# Mutating a nanobody against a Clostridium helix-turn-helix protein

The target was a helix-turn-helix domain-containing protein from Clostridium.

Target sequence: MIRVNLDKYLAKEERNVAWVYSKTGIAKTTLYKLRDNETTSISFDVLEKLCDLFNCEIKDMLEQHVKDIK

Starting nanobody, numbered sequentially along the chain: QVQLQESGGGLVQAGGSLTLSCAVSGLTVSRYNMGWFRQAPGKEREFVAAINGRYGITYYTDSVKGRFTISRDNAKNTVFLQMNSLKPEDTAVYYCAAVRRVGADGRVNDGKYTYWGQGTQVTVSS

In silico complex, binder last:
Amino acid sequence: MIRVNLDKYLAKEERNVAWVYSKTGIAKTTLYKLRDNETTSISFDVLEKLCDLFNCEIKDMLEQHVKDIK
Amino acid sequence: QVQLQESGGGLVQAGGSLTLSCAVSGLTVSRYNMGWFRQAPGKEREFVAAINGRYGITYYTDSVKGRFTISRDNAKNTVFLQMNSLKPEDTAVYYCAAVRRVGADGRVNDGKYTYWGQGTQVTVSS
Repeated sequence: MIRVNLDKYLAKEERNVAWVYSKTGIAKTTLYKLRDNETTSISFDVLEKLCDLFNCEIKDMLEQHVKDIK
Repeated sequence: QVQLQESGGGLVQAGGSLTLSCAVSGLTVSRYNMGWFRQAPGKEREFVAAINGRYGITYYTDSVKGRFTISRDNAKNTVFLQMNSLKPEDTAVYYCAAVRRVGADGRVNDGKYTYWGQGTQVTVSS
């Protein structure tokens, strides 16, 4: 399972979706879905903008979880 | 080749002001996380301020908030640290540093920065 860590960066930097929109121009509807992990995709453009905004590497924004065998 | 050259250090009385400059070649300051660090005699090097490359978001250690301002001139490829209301405890060698990305937790960690200047001495007398 892959998740986007936008929610963690918003909390850490004490910022909200509106601020991200104001800096990057990424649509708020897209940002809400990414924050809440309600999407199965992220464009390269959006990913780069988020990494540049939060000054993080791709591996810090996208996190992969290996499910247990059950 | 990447070079960072600090200037503007010197001796100043407490309450005074100084502007440090960091002239950069070999990288574009608007695409890098640029930071200022300082090292007082007998102490570890500590984070002072940083500016996010693409969006210009600024960060400061608590002891300098309201007194220091980091800025840059992208056309001159130069980073500045305006230091106001200087105190004797601000006495240190100030270093300019650069890294492509560090993340929020790495911003204050001098071990995460790739390129460094040689430093400029700031001395604040009482």

All structures and effects on binding were computed, not measured.

## Design 1: Leu33, Phe55, Tyr101

The nanobody received leucine in place of Asn33, phenylalanine in place of Tyr55 and tyrosine in place of Arg101. Asn33 had hydrogen-bonded to target Asn55, Tyr55 had rested against target Lys23, Thr24, Asp52 and Leu53, and Arg101 had contacted target Cys51, Asp52, Cys56 and Glu57.

Computed binding went up, and this design became the reference. Phe55 kept the same neighbours. Tyr101 lay against target Asn55, Cys56 and Glu57 without arginine's salt bridge, and binder Asn52 gained a hydrogen bond to target Asn55. Packing may have outweighed the lost charge pair.

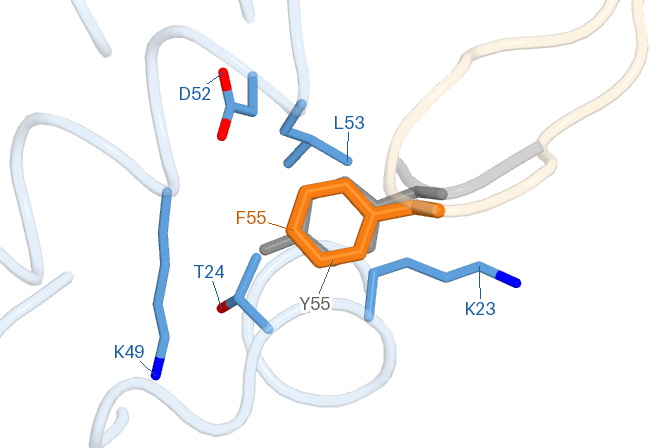
Phenylalanine (orange) in place of Tyr55 (gray), with target Lys23, Asp52 and Leu53 (blue). In every panel, a dashed line is a polar contact in that particular model; the text follows the consensus of the predictions, so the two can differ.

## Design 2: Ser32, Val57, Pro104

Next came serine in place of Tyr32, valine in place of Ile57 and proline in place of Ala104. Tyr32 had no steady contact, Ile57 met target Trp19 and Lys23, and Ala104 grazed target Tyr9 and Lys12.

The combination was predicted to be strongly deleterious and was dropped. No reliable complex emerged to explain why.

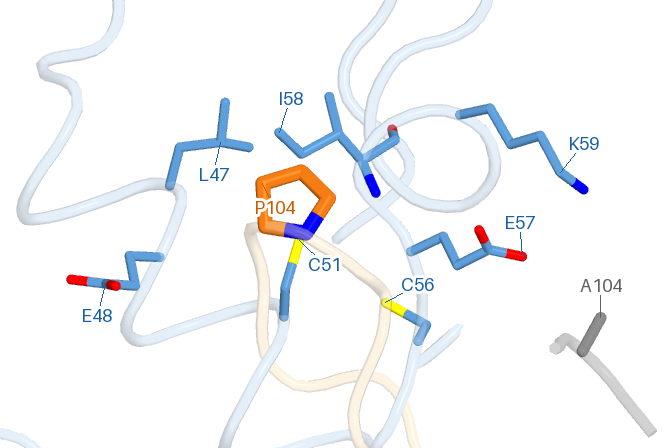
Proline in place of Ala104, overlaid on the reference pose, with target Cys56, Glu57 and Ile58.

## Design 3: Glu100, Ser103, Tyr107

This design put glutamate in place of Arg100, serine in place of Gly103 and tyrosine in place of Arg107. The arginines had formed salt bridges with target Asp52 and Glu13, respectively, while Gly103 made only glancing contacts.

Computed binding went down sharply. The pose was uncertain, but removing positive charges beside acidic residues plausibly contributed.

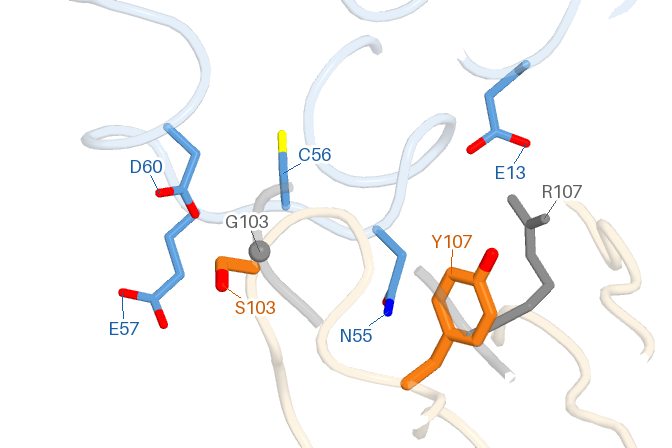
Serine in place of Gly103 and tyrosine in place of Arg107, with target Glu13 and Asn55.

## Design 4: Trp55, Gly101, Asp104

The mutations were tryptophan in place of Phe55, glycine in place of Tyr101 and aspartate in place of Ala104. Phe55 had covered the target's helical patch around Leu53, and Tyr101 its Asn55–Glu57 loop. Ala104 made little contact.

They were predicted to be highly deleterious, leaving no dependable pose. Disturbing both aromatic contacts may have been responsible.

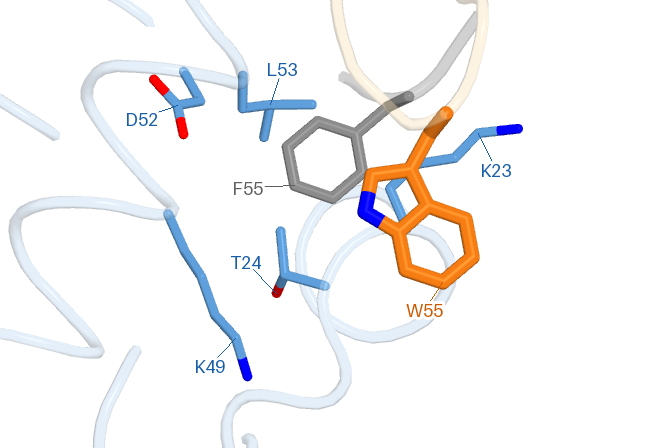
Tryptophan in place of Phe55, overlaid on the reference pose, with target Lys23 and Leu53.

## Design 5: Trp55, Leu101, Pro103

Tryptophan in place of Phe55 returned with leucine in place of Tyr101 and proline in place of Gly103, altering both aromatic contacts and a glycine that skimmed the target loop.

Computed binding went far down. Without a credible complex, the cause remained open.

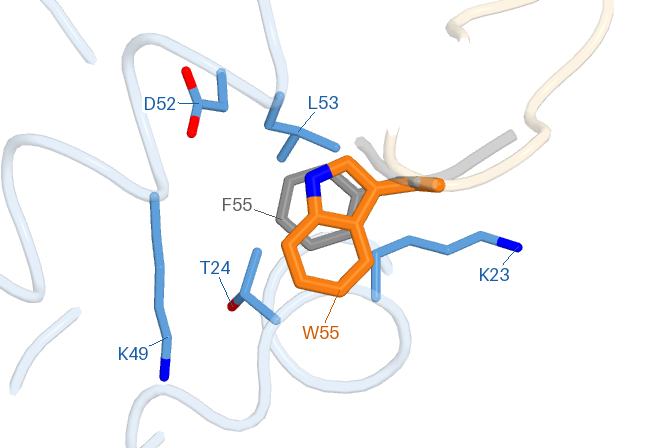
Tryptophan in place of Phe55, superposed on the reference pose, with target Thr24 and Asp52.

## Design 6: Ile29, Val57, Pro110

This design carried isoleucine in place of Val29, valine in place of Ile57 and proline in place of Asp110. Only Ile57 had steady partners, target Trp19 and Lys23.

The set was predicted to be beneficial and became the reference. Val57 kept both partners, binder Arg31 gained salt bridges to target Glu48 and Asp52, and binder Phe55 reached target Lys49. Ile29 and Pro110 made no steady contact, so any contribution was probably through loop shape.

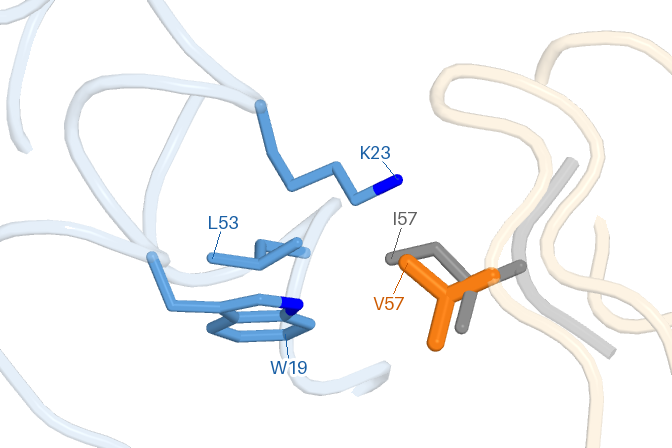
Valine in place of Ile57, with target Trp19, Lys23 and Leu53.

## Design 7: Trp55

Tryptophan in place of Phe55 was tested alone. The phenyl ring had touched target Lys23, Thr24, Lys49, Asp52 and Leu53.

Computed binding went down steeply. Trp55 lost target Asp52 while keeping the other partners, suggesting that the larger ring fitted this patch poorly.

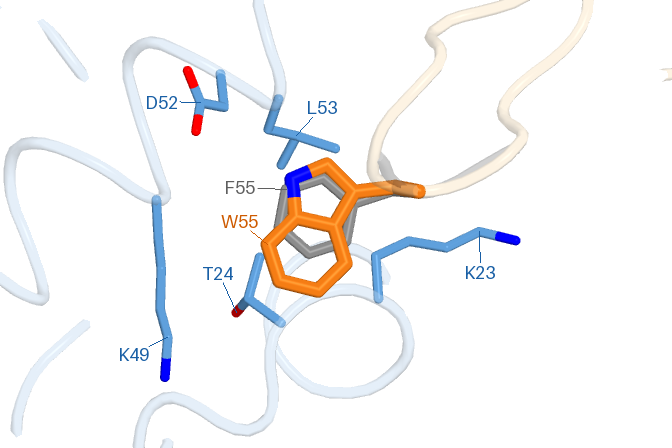
Tryptophan in place of Phe55, with target Lys49, Asp52 and Leu53.

## Design 8: Tyr52, Asn54, Ile55

CDR2 received tyrosine in place of Asn52, asparagine in place of Arg54 and isoleucine in place of Phe55. Beside Phe55's patch, Asn52 had hydrogen-bonded to target Asn55 and the backbone of target Asp52 and Leu53, while Arg54 paired with target Glu48 and Asp52.

The mutations were predicted to be severely deleterious. No trustworthy pose remained, perhaps because this polar network was lost.

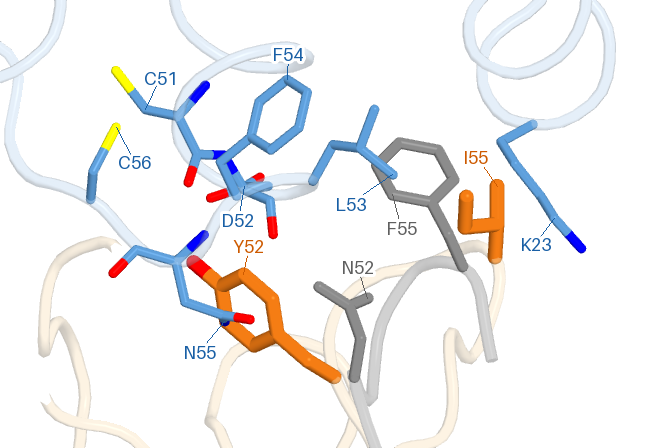
Isoleucine in place of Phe55 and tyrosine in place of Asn52, overlaid on the reference pose, with target Asp52 and Leu53.

## Design 9: Ser32, Phe101, Pro103

Serine in place of Tyr32 accompanied phenylalanine in place of Tyr101 and proline in place of Gly103. Tyr32 had grazed target Asn55, Gly103 shared a backbone hydrogen bond with that residue, and Tyr101 lay against target Cys56 and Glu57.

Computed binding went up, making this the reference. Phe101 retained its packing, but Pro103 had no steady contact and binder Arg100 lost its salt bridge. The contacts did not explain the gain, though proline may have stiffened CDR3.

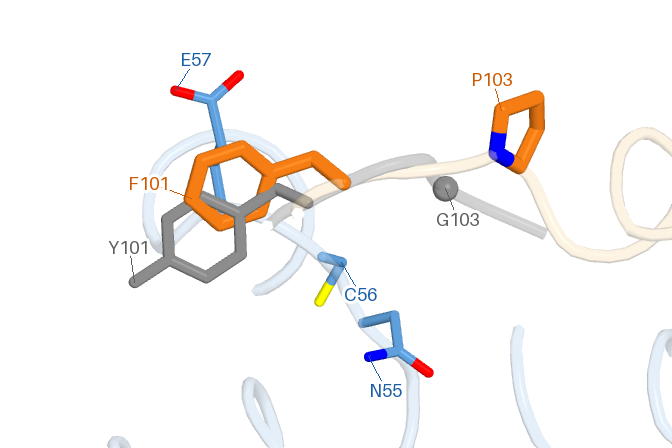
Phenylalanine in place of Tyr101 and proline in place of Gly103, with target Asn55, Cys56 and Glu57.

## Design 10: Ala33

Alanine in place of Leu33 shortened a CDR1 side chain that only brushed target Asn55.

This was predicted to be strongly deleterious, and the pose became uncertain. So slight a contact hardly explained the loss, and leucine may instead have supported the binder's loops.

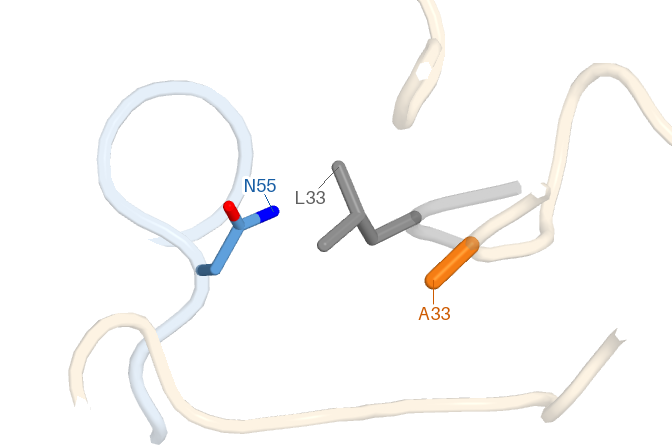
Alanine in place of Leu33, with target Asn55.

## Design 11: His31, Leu101, Thr107

This design had histidine in place of Arg31, leucine in place of Phe101 and threonine in place of Arg107. Arg31 had paired with target Glu48 and Asp52, and Arg107 with target Glu13, while Phe101 covered the target loop.

Computed binding went down markedly, with no reliable complex. Lost salt bridges were a likely factor.

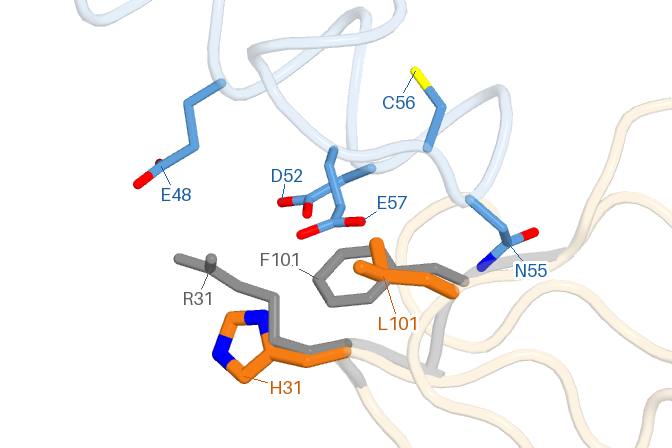
Leucine in place of Phe101 and histidine in place of Arg31, overlaid on the reference pose, with target Glu48, Asp52 and Cys56.

## Design 12: Met52, Leu55, Trp101

Methionine in place of Asn52, leucine in place of Phe55 and tryptophan in place of Phe101 changed the residue hydrogen-bonding to the target's helix backbone and both aromatic contacts.

Together they were predicted to be very deleterious. The pose was unresolved, possibly in part because methionine cannot reproduce asparagine's hydrogen bonds.

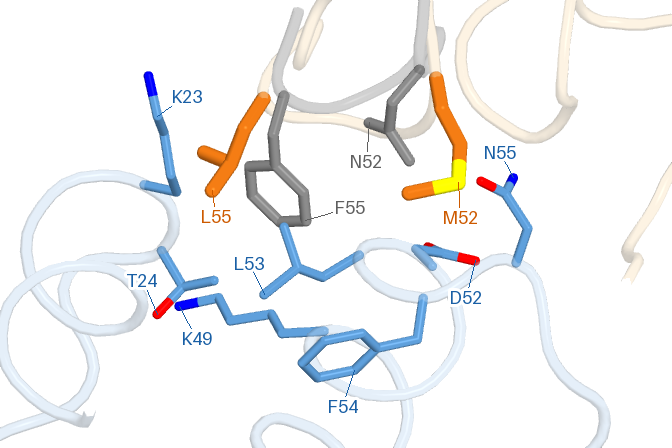
Leucine in place of Phe55 and methionine in place of Asn52, overlaid on the reference pose, with target Asp52 and Leu53.

## Design 13: Phe52, Tyr54, Trp101

The nanobody took phenylalanine in place of Asn52, tyrosine in place of Arg54 and tryptophan in place of Phe101. The first two positions had made polar contacts around target Asp52, and the third met target Cys56 and Glu57.

Computed binding went down heavily, without a convincing pose. Bulky rings probably suited the acidic patch poorly.

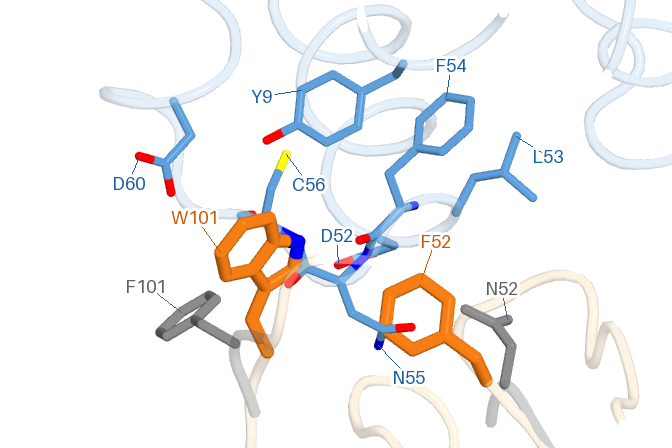
Tryptophan in place of Phe101 and phenylalanine in place of Asn52, overlaid on the reference pose, with target Asp52, Asn55 and Cys56.

## Design 14: Arg33

Arginine in place of Leu33 changed the residue lightly touching target Asn55.

The mutation was predicted to be highly deleterious and gave no dependable complex. Taken with alanine's result, this suggested a preference for a medium-sized, uncharged side chain.

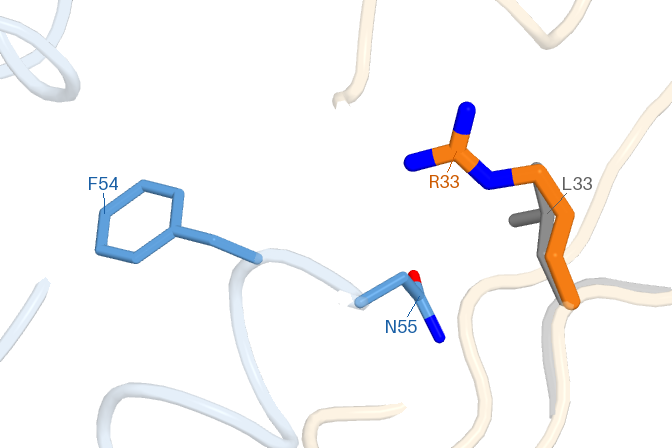
Arginine in place of Leu33, overlaid on the reference pose, with target Phe54 and Asn55.

## Design 15: Pro104

Proline in place of Ala104 was tried alone, where alanine had contacted target Lys12 and Glu13.

Computed binding went up, and this became the reference. Pro104 kept both contacts and added target Tyr9, probably by offering more nonpolar surface. All of design 2's mutations were now present, so their effect apparently depended on the surrounding sequence.

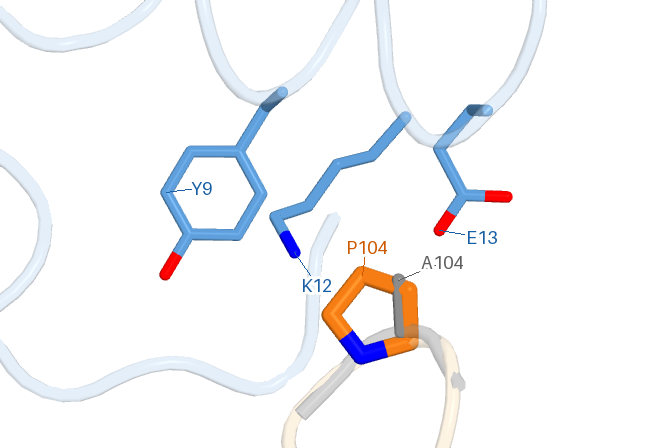
Proline in place of Ala104, with target Tyr9, Lys12 and Glu13.

## Design 16: Lys54, Tyr55, Lys101

Lysine in place of Arg54 came with tyrosine in place of Phe55 and lysine in place of Phe101. Arg54 had bridged target Glu48 and Asp52, while the rings covered the helical patch and loop.

The set was predicted to be strongly deleterious. Both lysines paired with target Asp52, but binder Arg31 lost that partner, Lys54 missed target Glu48, and Tyr55 missed target Lys49. The positive charges may have competed for one carboxylate.

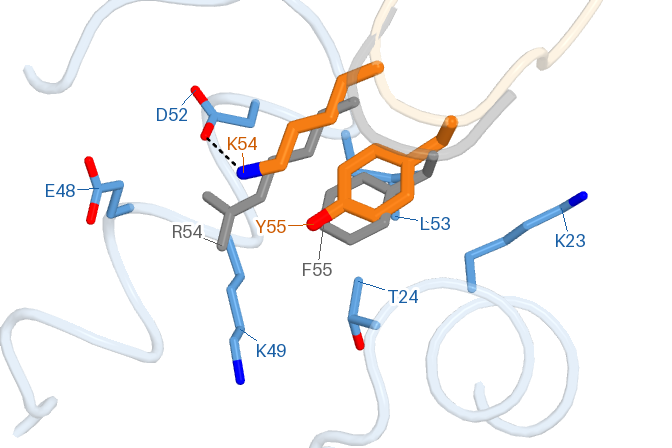
Tyrosine in place of Phe55 and lysine in place of Arg54, with target Glu48, Lys49 and Asp52.

## Design 17: Arg33, Tyr55, Ala101

Arginine in place of Leu33, tyrosine in place of Phe55 and alanine in place of Phe101 altered the light contact with target Asn55 and both aromatic contacts.

Computed binding went down greatly. Hydrogen bonds appeared from Arg33 to target Asn55 and from binder Tyr59 to target Glu13. They apparently could not offset the other changes, including lost packing against target Lys49 and Glu13.

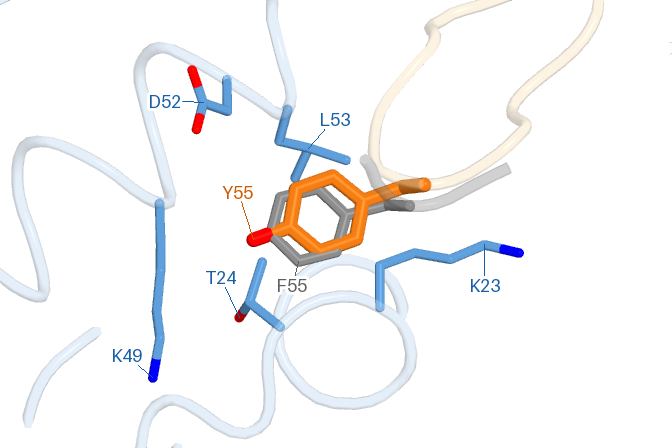
Tyrosine in place of Phe55, with target Lys23, Lys49 and Leu53.

## Design 18: His33, Asn54, Tyr55

This design combined histidine in place of Leu33, asparagine in place of Arg54 and tyrosine in place of Phe55. These had respectively grazed target Asn55, paired with target Glu48 and Asp52, and covered the helical patch.

It was predicted to be severely deleterious. The pose was uncertain, though losing arginine's charge plausibly contributed.

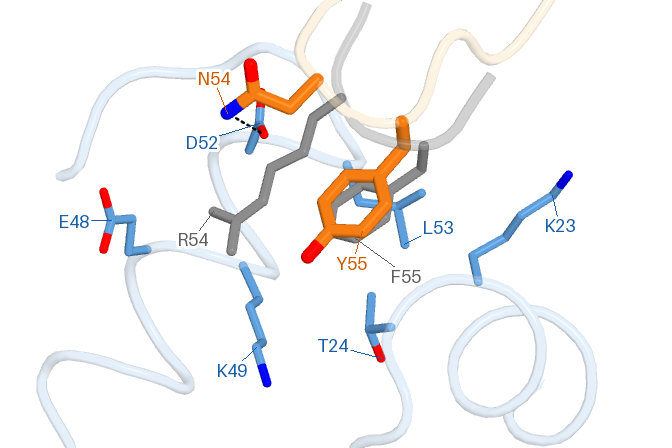
Tyrosine in place of Phe55 and asparagine in place of Arg54, with target Glu48 and Asp52.

## The resulting nanobody

Design 15 was best overall, with a confidently modelled interface and computed binding far above the start. It carried Ile29, Ser32, Leu33, Phe55, Val57, Phe101, Pro103, Pro104 and Pro110.

Final sequence: QVQLQESGGGLVQAGGSLTLSCAVSGLTISRSLMGWFRQAPGKEREFVAAINGRFGVTYYTDSVKGRFTISRDNAKNTVFLQMNSLKPEDTAVYYCAAVRFVPPDGRVNPGKYTYWGQGTQVTVSS

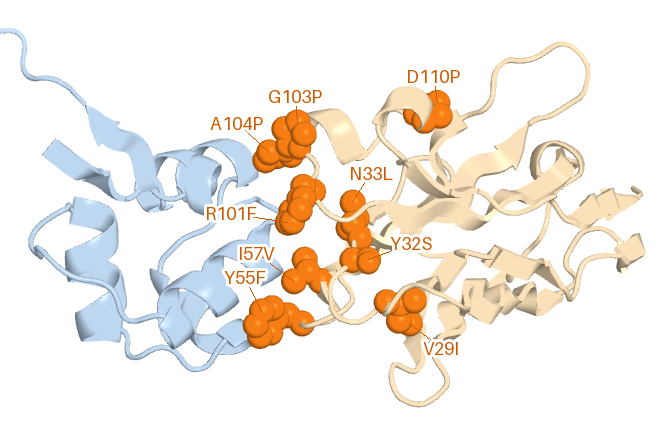
The final complex, with the target pale blue, the binder pale orange and mutated side chains as orange spheres.

The predictions favored arginines at binder positions 31 and 54 facing the target's Glu48–Asp52 patch, another at 107 facing target Glu13, and Asn52 hydrogen-bonding to the target backbone, although these were only mutated in combinations. Binder Val102 added a backbone hydrogen bond to target Asn55.

For packing, they favored binder Phe55 on the helical patch, Val57 against target Trp19 and Lys23, Phe101 against target Cys56 and Glu57, and Pro104 against target Tyr9, Lys12 and Glu13. They argued most directly against tryptophan at binder position 55 and against alanine or arginine in place of Leu33, however little that leucine touched the target.